The target is a DUF2470 domain-containing protein: MKKLSEDDKDGIIEHMNSDHPDAVLLYLRHYAKLPLSESGVIVDVEENEIKVKATIRNKNSGELKNAMVVIPLIRRVETIKEAEHVMVEMFLAAKKALEV

The starting binder is a nanobody, numbered sequentially along its chain: QVQLQESGGGSVQAGGSLRLSCVASGSIKRIILTDWYRQAPGKQRELVAGIASSRQTNYGDFVKGRFTISRDNAKNTVYLQMDSLKPEDTAVYYCAAFVRSRSAPRPYYWGHGTQVTVSS

Folding the sequences together gives this model.
Amino acid sequence: MKKLSEDDKDGIIEHMNSDHPDAVLLYLRHYAKLPLSESGVIVDVEENEIKVKATIRNKNSGELKNAMVVIPLIRRVETIKEAEHVMVEMFLAAKKALEV
Amino acid sequence: QVQLQESGGGSVQAGGSLRLSCVASGSIKRIILTDWYRQAPGKQRELVAGIASSRQTNYGDFVKGRFTISRDNAKNTVYLQMDSLKPEDTAVYYCAAFVRSRSAPRPYYWGHGTQVTVSS
């Protein structure tokens, strides 16, 4: 049974952060329910979740803070192709839900 | 493990400039984020700027375009260019790195800090 190697995870992280920071932000706003997120960086990927270092504005104080946020994937993935498919599906669903 | 060495701090008059450097060494392959934090006497440590391995950047609100974070991958160095410095910027500045690691009890590493003092 195939699983994500550490090199696979490195590649997914670099690709998403480099080419799709907009998707990462939408994951925070939609799936993590953090509408005041201003940015995020994927710092880890596992077969069933991603971990994101988010920068979030506090509504009351107006201060920015960093938080470590775990976002479950909508399905378990065991290959790079599965991870790519799921992340695209999640991005499109988040775009639709947030009307962007 | 990862070691972070800050440099470039010092004293400067208001309106002046400084460039801080953070050199990373050790097991640096999986550093995903490098951040600059600062702490003034009697205040909580606060985010100044961060840069990802992807070069995505973020800044604290008080920066207001005065500081620029950048990285040089060939030198394993992250820079903080600080322009238009104000007395309020006086603080110890810390470099911090987030490392993707399964076995580390804490994935975040800190430098020792470098003092920045801005005179009026």

All structures and binding changes here are computed predictions, not laboratory measurements.

The first mutant, p.Ser54Asn, alters a binder CDR2 serine that rests against target Asn17 and Ser18. It is predicted to bind more weakly, so the starting design remains the current lead. Asparagine hydrogen-bonds to the backbone of target Asn17 but loses Ser18, and the new bond apparently does not repay the cost of fitting the amide.

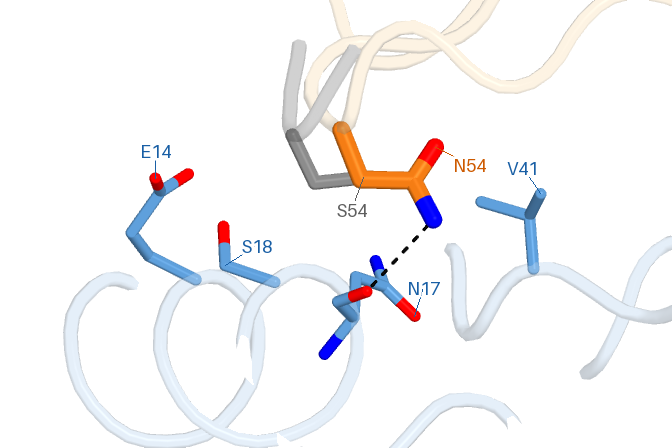
p.Ser54Asn, with the old side chain gray, the new one orange, and target Glu14, Asn17, Ser18 and Val41 blue. Only one of the repeated predictions is pictured each time, with dashes for its possible hydrogen bonds; the description keeps to bonds found in a majority of the models.

Also in CDR2, p.Gln56Tyr replaces a glutamine that hydrogen-bonds to the backbone of target Gly40 and touches Val41. Computed binding goes down. The ring reaches target Pro21, Ser39 and Val41, but this packing seems a poor exchange for the lost backbone bond.

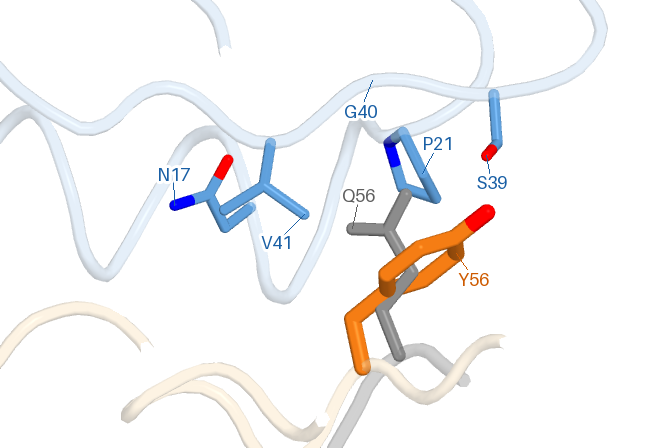
p.Gln56Tyr beside target Pro21, Ser39, Gly40 and Val41.

p.Gln56His puts a smaller ring in place of the same glutamine. The result is a predicted loss. Histidine touches only target Pro21, again suggesting that the bond to Gly40 is useful.

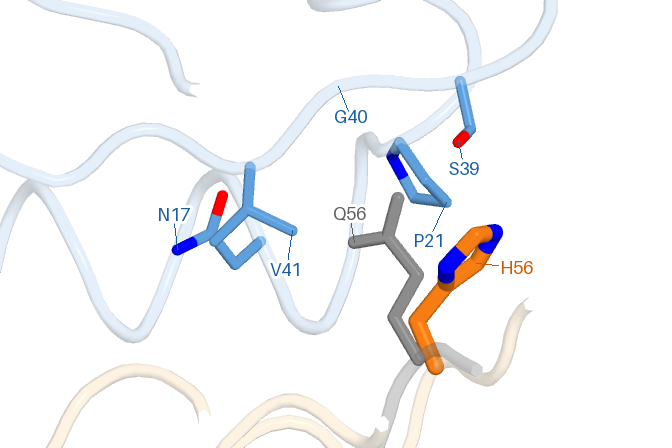
p.Gln56His beside target Pro21, Gly40 and Val41.

In CDR3, p.Tyr108Asp changes a tyrosine that hydrogen-bonds to target Lys53. Predicted affinity decreases. Although its charge complements lysine, aspartate makes no lasting target contact, probably because it is too short.

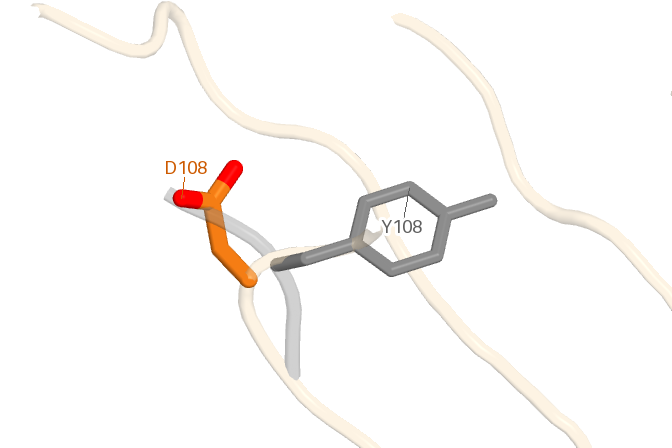
p.Tyr108Asp, with the old binder overlaid on the new pose and no target residue close enough to draw.

p.Arg30Tyr + p.Gln56Trp replaces a CDR1 arginine, which forms salt bridges with target Asp7 and Asp10, and the glutamine bonded to target Gly40. The pair is computed to be strongly unfavorable. Tyrosine merely leans on target Asp10, while tryptophan lies against Gly40 and Val41 without a hydrogen bond. Both mutations trade polar interactions for packing, and either could be responsible.

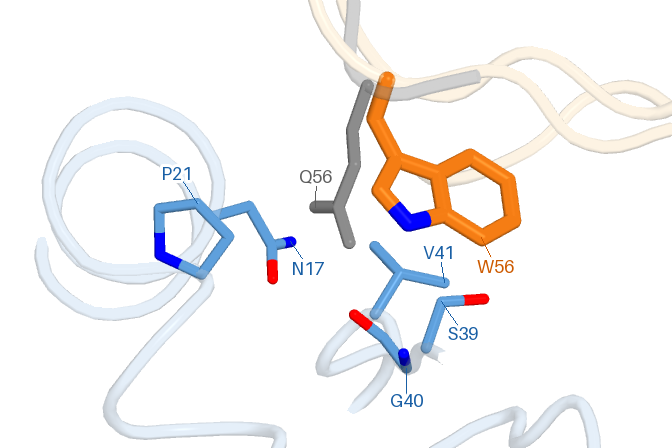
p.Gln56Trp beside target Pro21, Gly40 and Val41.

p.Gln56Glu turns the amide that bonds to target Gly40 into a carboxylate of similar shape. This mutant is predicted to bind more weakly. Glutamate contacts only target Pro21. With size nearly unchanged, the likely problem is the added charge or the missing hydrogen-bond donor.

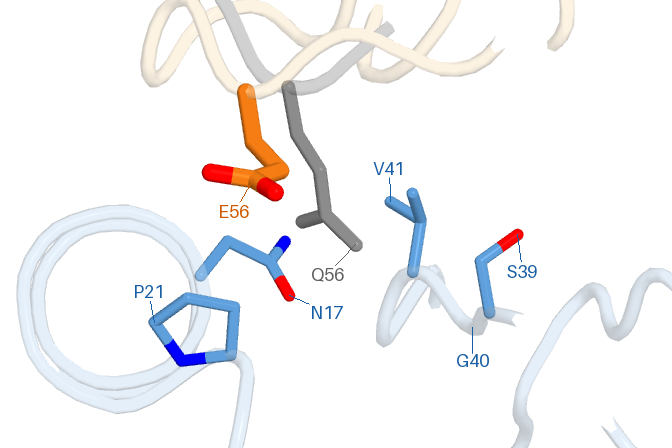
p.Gln56Glu beside target Pro21, Gly40 and Val41.

p.Arg100Asp + p.Tyr108His changes two CDR3 residues. The arginine forms salt bridges with target Glu6 and Asp10, bonds to the Glu6 backbone and touches Lys9, Ile13 and Asp44, while the tyrosine bonds to target Lys53. Computed binding goes down sharply. The binder cannot be placed reliably, so its new contacts are unknown. An aspartate facing the acidic helix is plausibly repelled, though the histidine may also contribute.

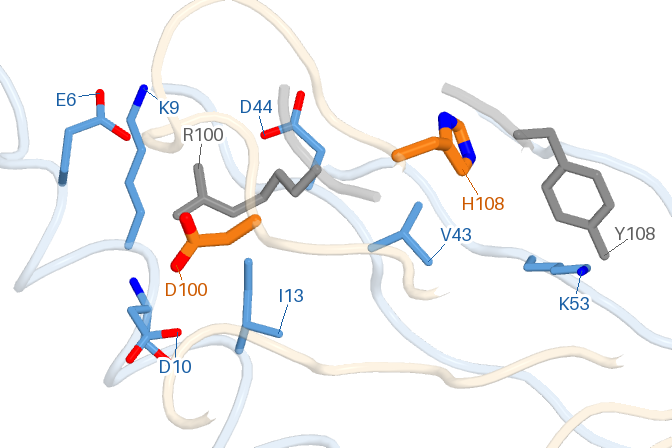
p.Arg100Asp + p.Tyr108His with target Glu6, Asp10, Asp44 and Lys53.

In CDR1, p.Asp35Ile substitutes a hydrophobic side chain for the salt-bridge partner of target Lys53. A large predicted loss follows, with no dependable binding geometry. Isoleucine cannot balance the lysine's charge, which probably makes that lysine costly to cover.

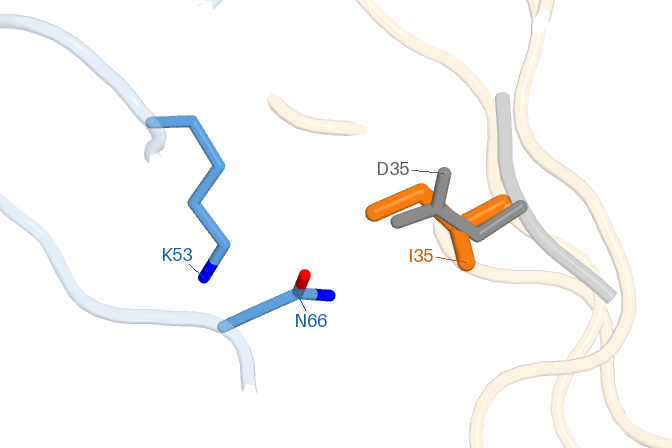
p.Asp35Ile near target Lys53 and Asn66.

p.Ala52Ile enlarges a CDR2 residue that sits against target Val41. Predicted affinity decreases steeply. Isoleucine still meets that valine, but binder Ser54 leaves target Asn17 and binder Arg55 reaches target Ser18. The extra bulk appears to displace the loop.

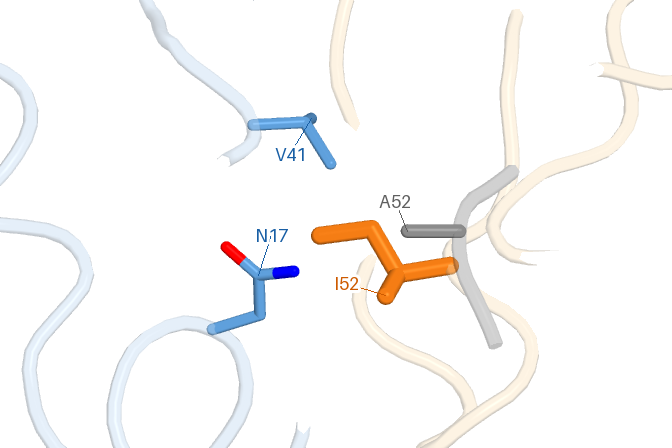
p.Ala52Ile near target Asn17 and Val41.

p.Phe98Gln removes a CDR3 ring that covers target Val43 and Met68. The mutant is predicted to bind far more weakly. Glutamine keeps target Val43 and hydrogen-bonds to Lys53, but the Met68 contact disappears, as does the lysine's salt bridge to binder Asp35. A polar side chain here seems both to weaken hydrophobic packing and to disturb the neighboring charge pair.

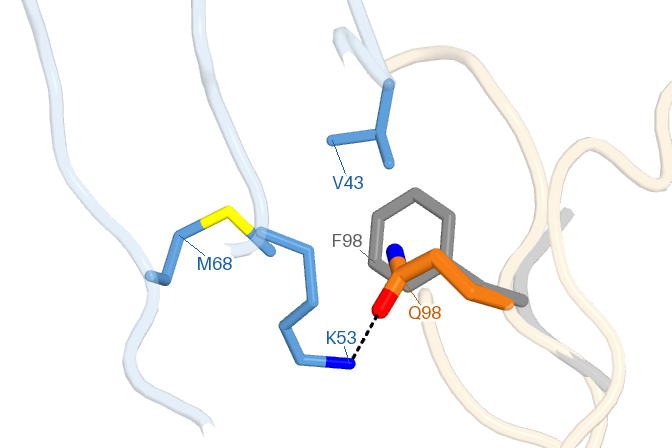
p.Phe98Gln with target Val43, Lys53 and Met68.

p.Arg100Lys retains the positive charge that pairs with target Glu6 and Asp10. It is computed to be highly unfavorable, and the arrangement of the complex becomes uncertain. Charge alone is apparently insufficient: arginine's flat guanidinium group can bridge several acceptors in a way that lysine's amine cannot easily copy.

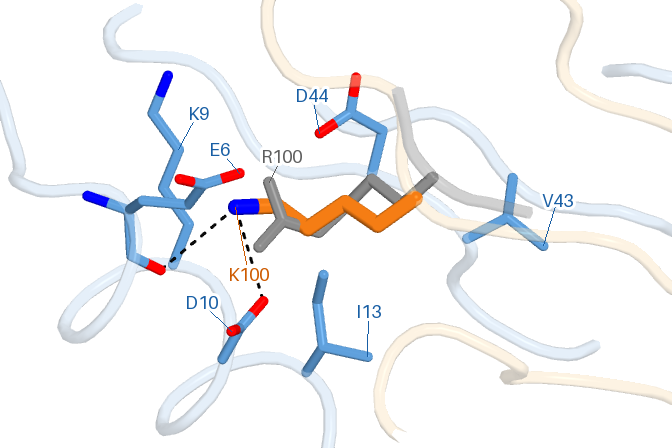
p.Arg100Lys with target Glu6, Lys9, Asp10, Ile13 and Asp44.

p.Leu33Val shortens a CDR1 side chain lying against target Val43 and Lys53. Predicted affinity increases, and this mutant becomes the current lead. Valine keeps only the lysine contact, while binder Asp35 now nestles against that lysine and hydrogen-bonds to target Asn66. Binder Lys29 gains a salt bridge to target Asp10 as binder Arg30 loses one to target Asp7. The smaller residue may let its neighbors settle closer to the target's strands.

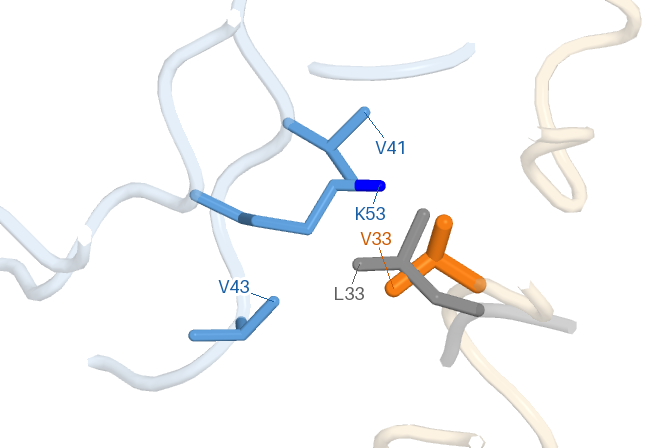
p.Leu33Val with target Val41, Val43 and Lys53.

p.Ala104Gly trims a CDR3 residue that has no stable target contact. Computed binding is essentially unchanged, and the mutation is not kept. Glycine does not engage the target either, so the methyl group seems to matter little.

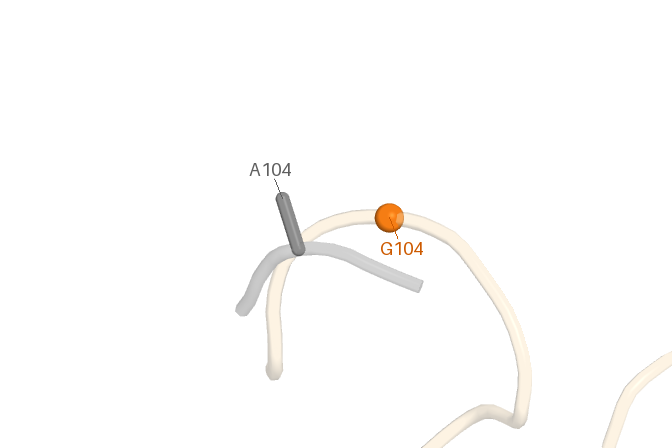
p.Ala104Gly, with no target residue near enough to show.

p.Ala52Leu + p.Gln56His alters the alanine on target Val41 and the glutamine, which in the current lead only grazes target Pro21, Ser39 and Gly40. The predicted loss is large. Leucine stays on target Val41, histidine finds no steady partner, and binder Asp35 loses its bond to target Asn66. Crowding at position 52 would fit the isoleucine result, but the histidine was also unfavorable alone, so the two may share the blame.

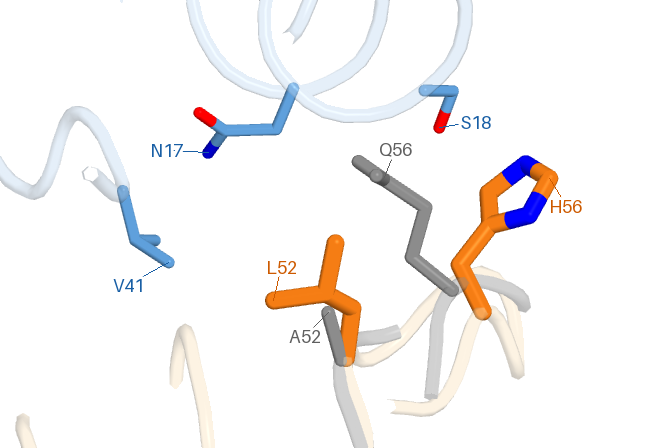
p.Ala52Leu + p.Gln56His near target Asn17, Ser18 and Val41, with the old binder overlaid on the new pose.

p.Val99Ile adds a carbon to a CDR3 residue with no persistent target contact. Computed binding goes up, and the mutation joins p.Leu33Val in the current lead. Isoleucine also stays off the target, but binder Val33 now meets target Val41, and binder framework residue Leu47 meets target Leu64 and Lys65. The effect is presumably indirect, perhaps through the way CDR3 folds and seats the binder.

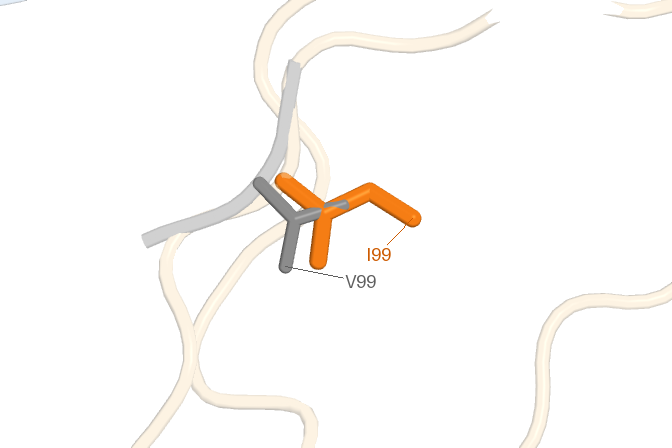
p.Val99Ile, with no target residue within drawing range.

p.Phe98Tyr + p.Arg106Tyr adds a hydroxyl to the ring now touching target Val43, Lys53 and Met68. It also replaces a CDR3 arginine that forms salt bridges with target Glu6 and Asp44 near the like-charged Lys9. Predicted affinity holds about level, and neither mutation is carried forward. Binder Tyr98 preserves the ring's contacts, while Tyr106 only brushes target Asp44. Relief of repulsion might offset the lost salt bridges, or the two mutations might cancel.

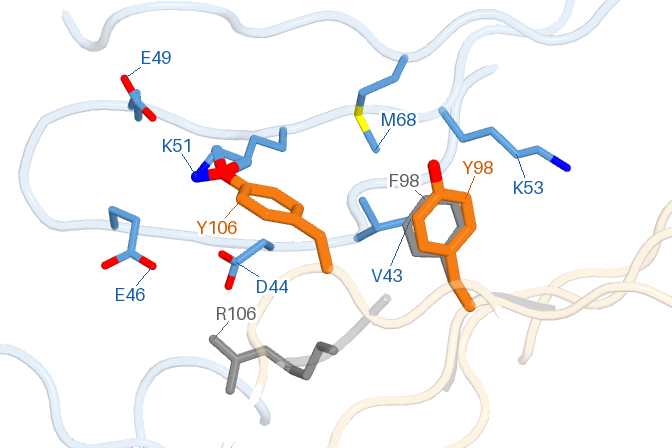
p.Phe98Tyr + p.Arg106Tyr with target Val43, Asp44, Lys53 and Met68.

In CDR2, p.Ser54Leu + p.Asn58Gly replaces the serine against target Asn17 and an asparagine that hydrogen-bonds to target Ser39 and touches Thr55. This gives a predicted gain, and both mutations enter the current lead. Leucine has no regular target partner, and glycine scarcely reaches target Leu64. However, binder Arg55 now rests on target Pro21, and the backbone of binder Thr57 bonds to target Ser39. The loop probably rearranges into a better fit, though this mutant cannot show which mutation is responsible.

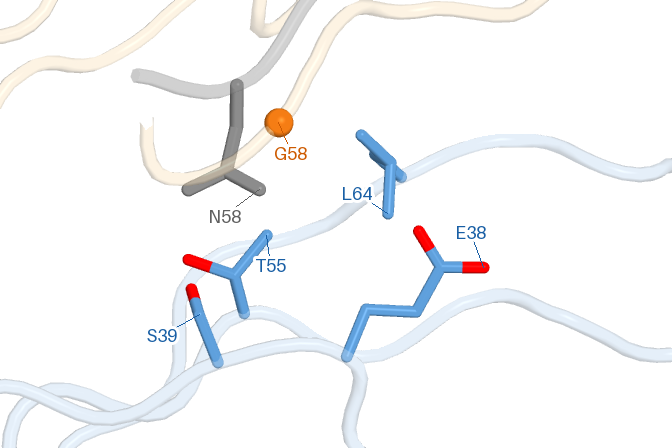
p.Asn58Gly near target Glu38, Ser39, Thr55 and Leu64.

p.Ala104Gly recurs in this background, where the alanine still lacks a stable target contact. Computed binding stays much the same, and the current lead keeps alanine. Glycine remains off the interface, and the contact shifts at binder Pro105 and Arg106 appear to have little net effect.

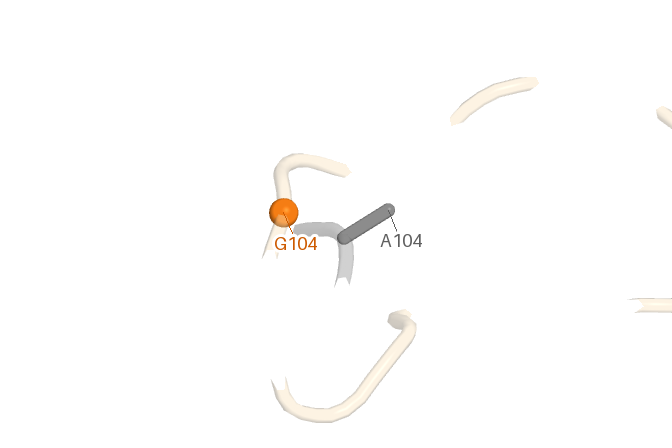
p.Ala104Gly, with no target residue close enough to appear.

p.Leu54Ser swaps the leucine, which has no steady target contact, back to serine while retaining binder Gly58. The mutant is predicted to bind more weakly and is not kept. Serine only skims target Asn17 and Ser18, and the contacts of binder Arg55 with target Pro21 and binder Thr57 with target Ser39 vanish. Leucine therefore seems to help, at least alongside Gly58, probably by shaping the loop.

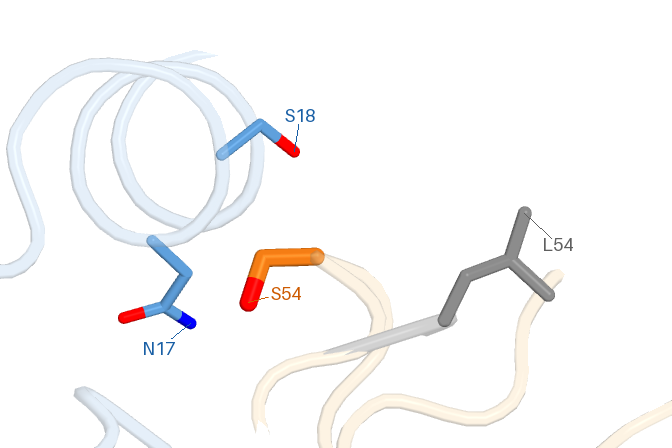
p.Leu54Ser near target Asn17 and Ser18, with the old binder overlaid on the new pose.

The best design overall carries p.Leu33Val + p.Ser54Leu + p.Asn58Gly + p.Val99Ile. Its interface is modelled with confidence, and it is predicted to bind far more tightly than the starting nanobody: QVQLQESGGGSVQAGGSLRLSCVASGSIKRIIVTDWYRQAPGKQRELVAGIASLRQTGYGDFVKGRFTISRDNAKNTVYLQMDSLKPEDTAVYYCAAFIRSRSAPRPYYWGHGTQVTVSS

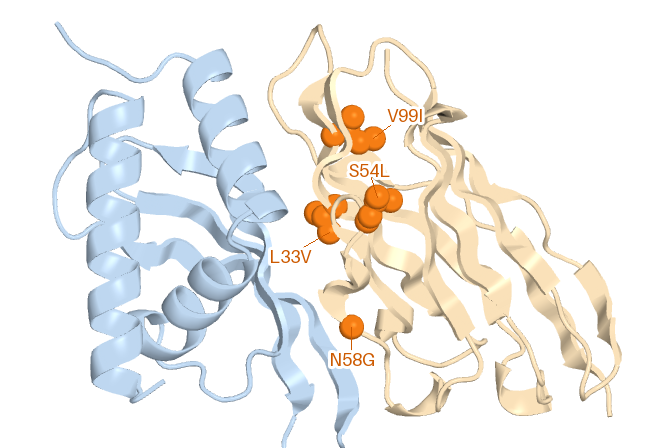
The final complex, with the target pale blue, the binder pale orange and the mutated side chains as orange spheres.

The predictions favor a binder that brings positive charge to the target's acidic helix. In the best design, binder Lys29, Arg30, Arg100 and Arg106 together pair with target Glu6, Asp7, Asp10 and Glu14, and with Asp44 on a nearby strand. Position 100 appears to need arginine specifically, whereas 106 tolerates tyrosine when paired with Tyr98.

Against the target's strands, they favor binder Asp35 for target Lys53 and Asn66, an aromatic ring at binder position 98 over target Val43 and Met68, and compact binder Val33 and Ala52 against target Val41. Binder Ile99 and the Leu54 and Gly58 combination seem to help by positioning other residues. Binder Gln56 and Tyr108 are best retained, since each single replacement lowers predicted affinity in the starting design. The changes to avoid are added bulk at binder position 52, a hydrophobic residue at 35, an amide in place of the ring at 98, and loss of arginine at 100, even to lysine.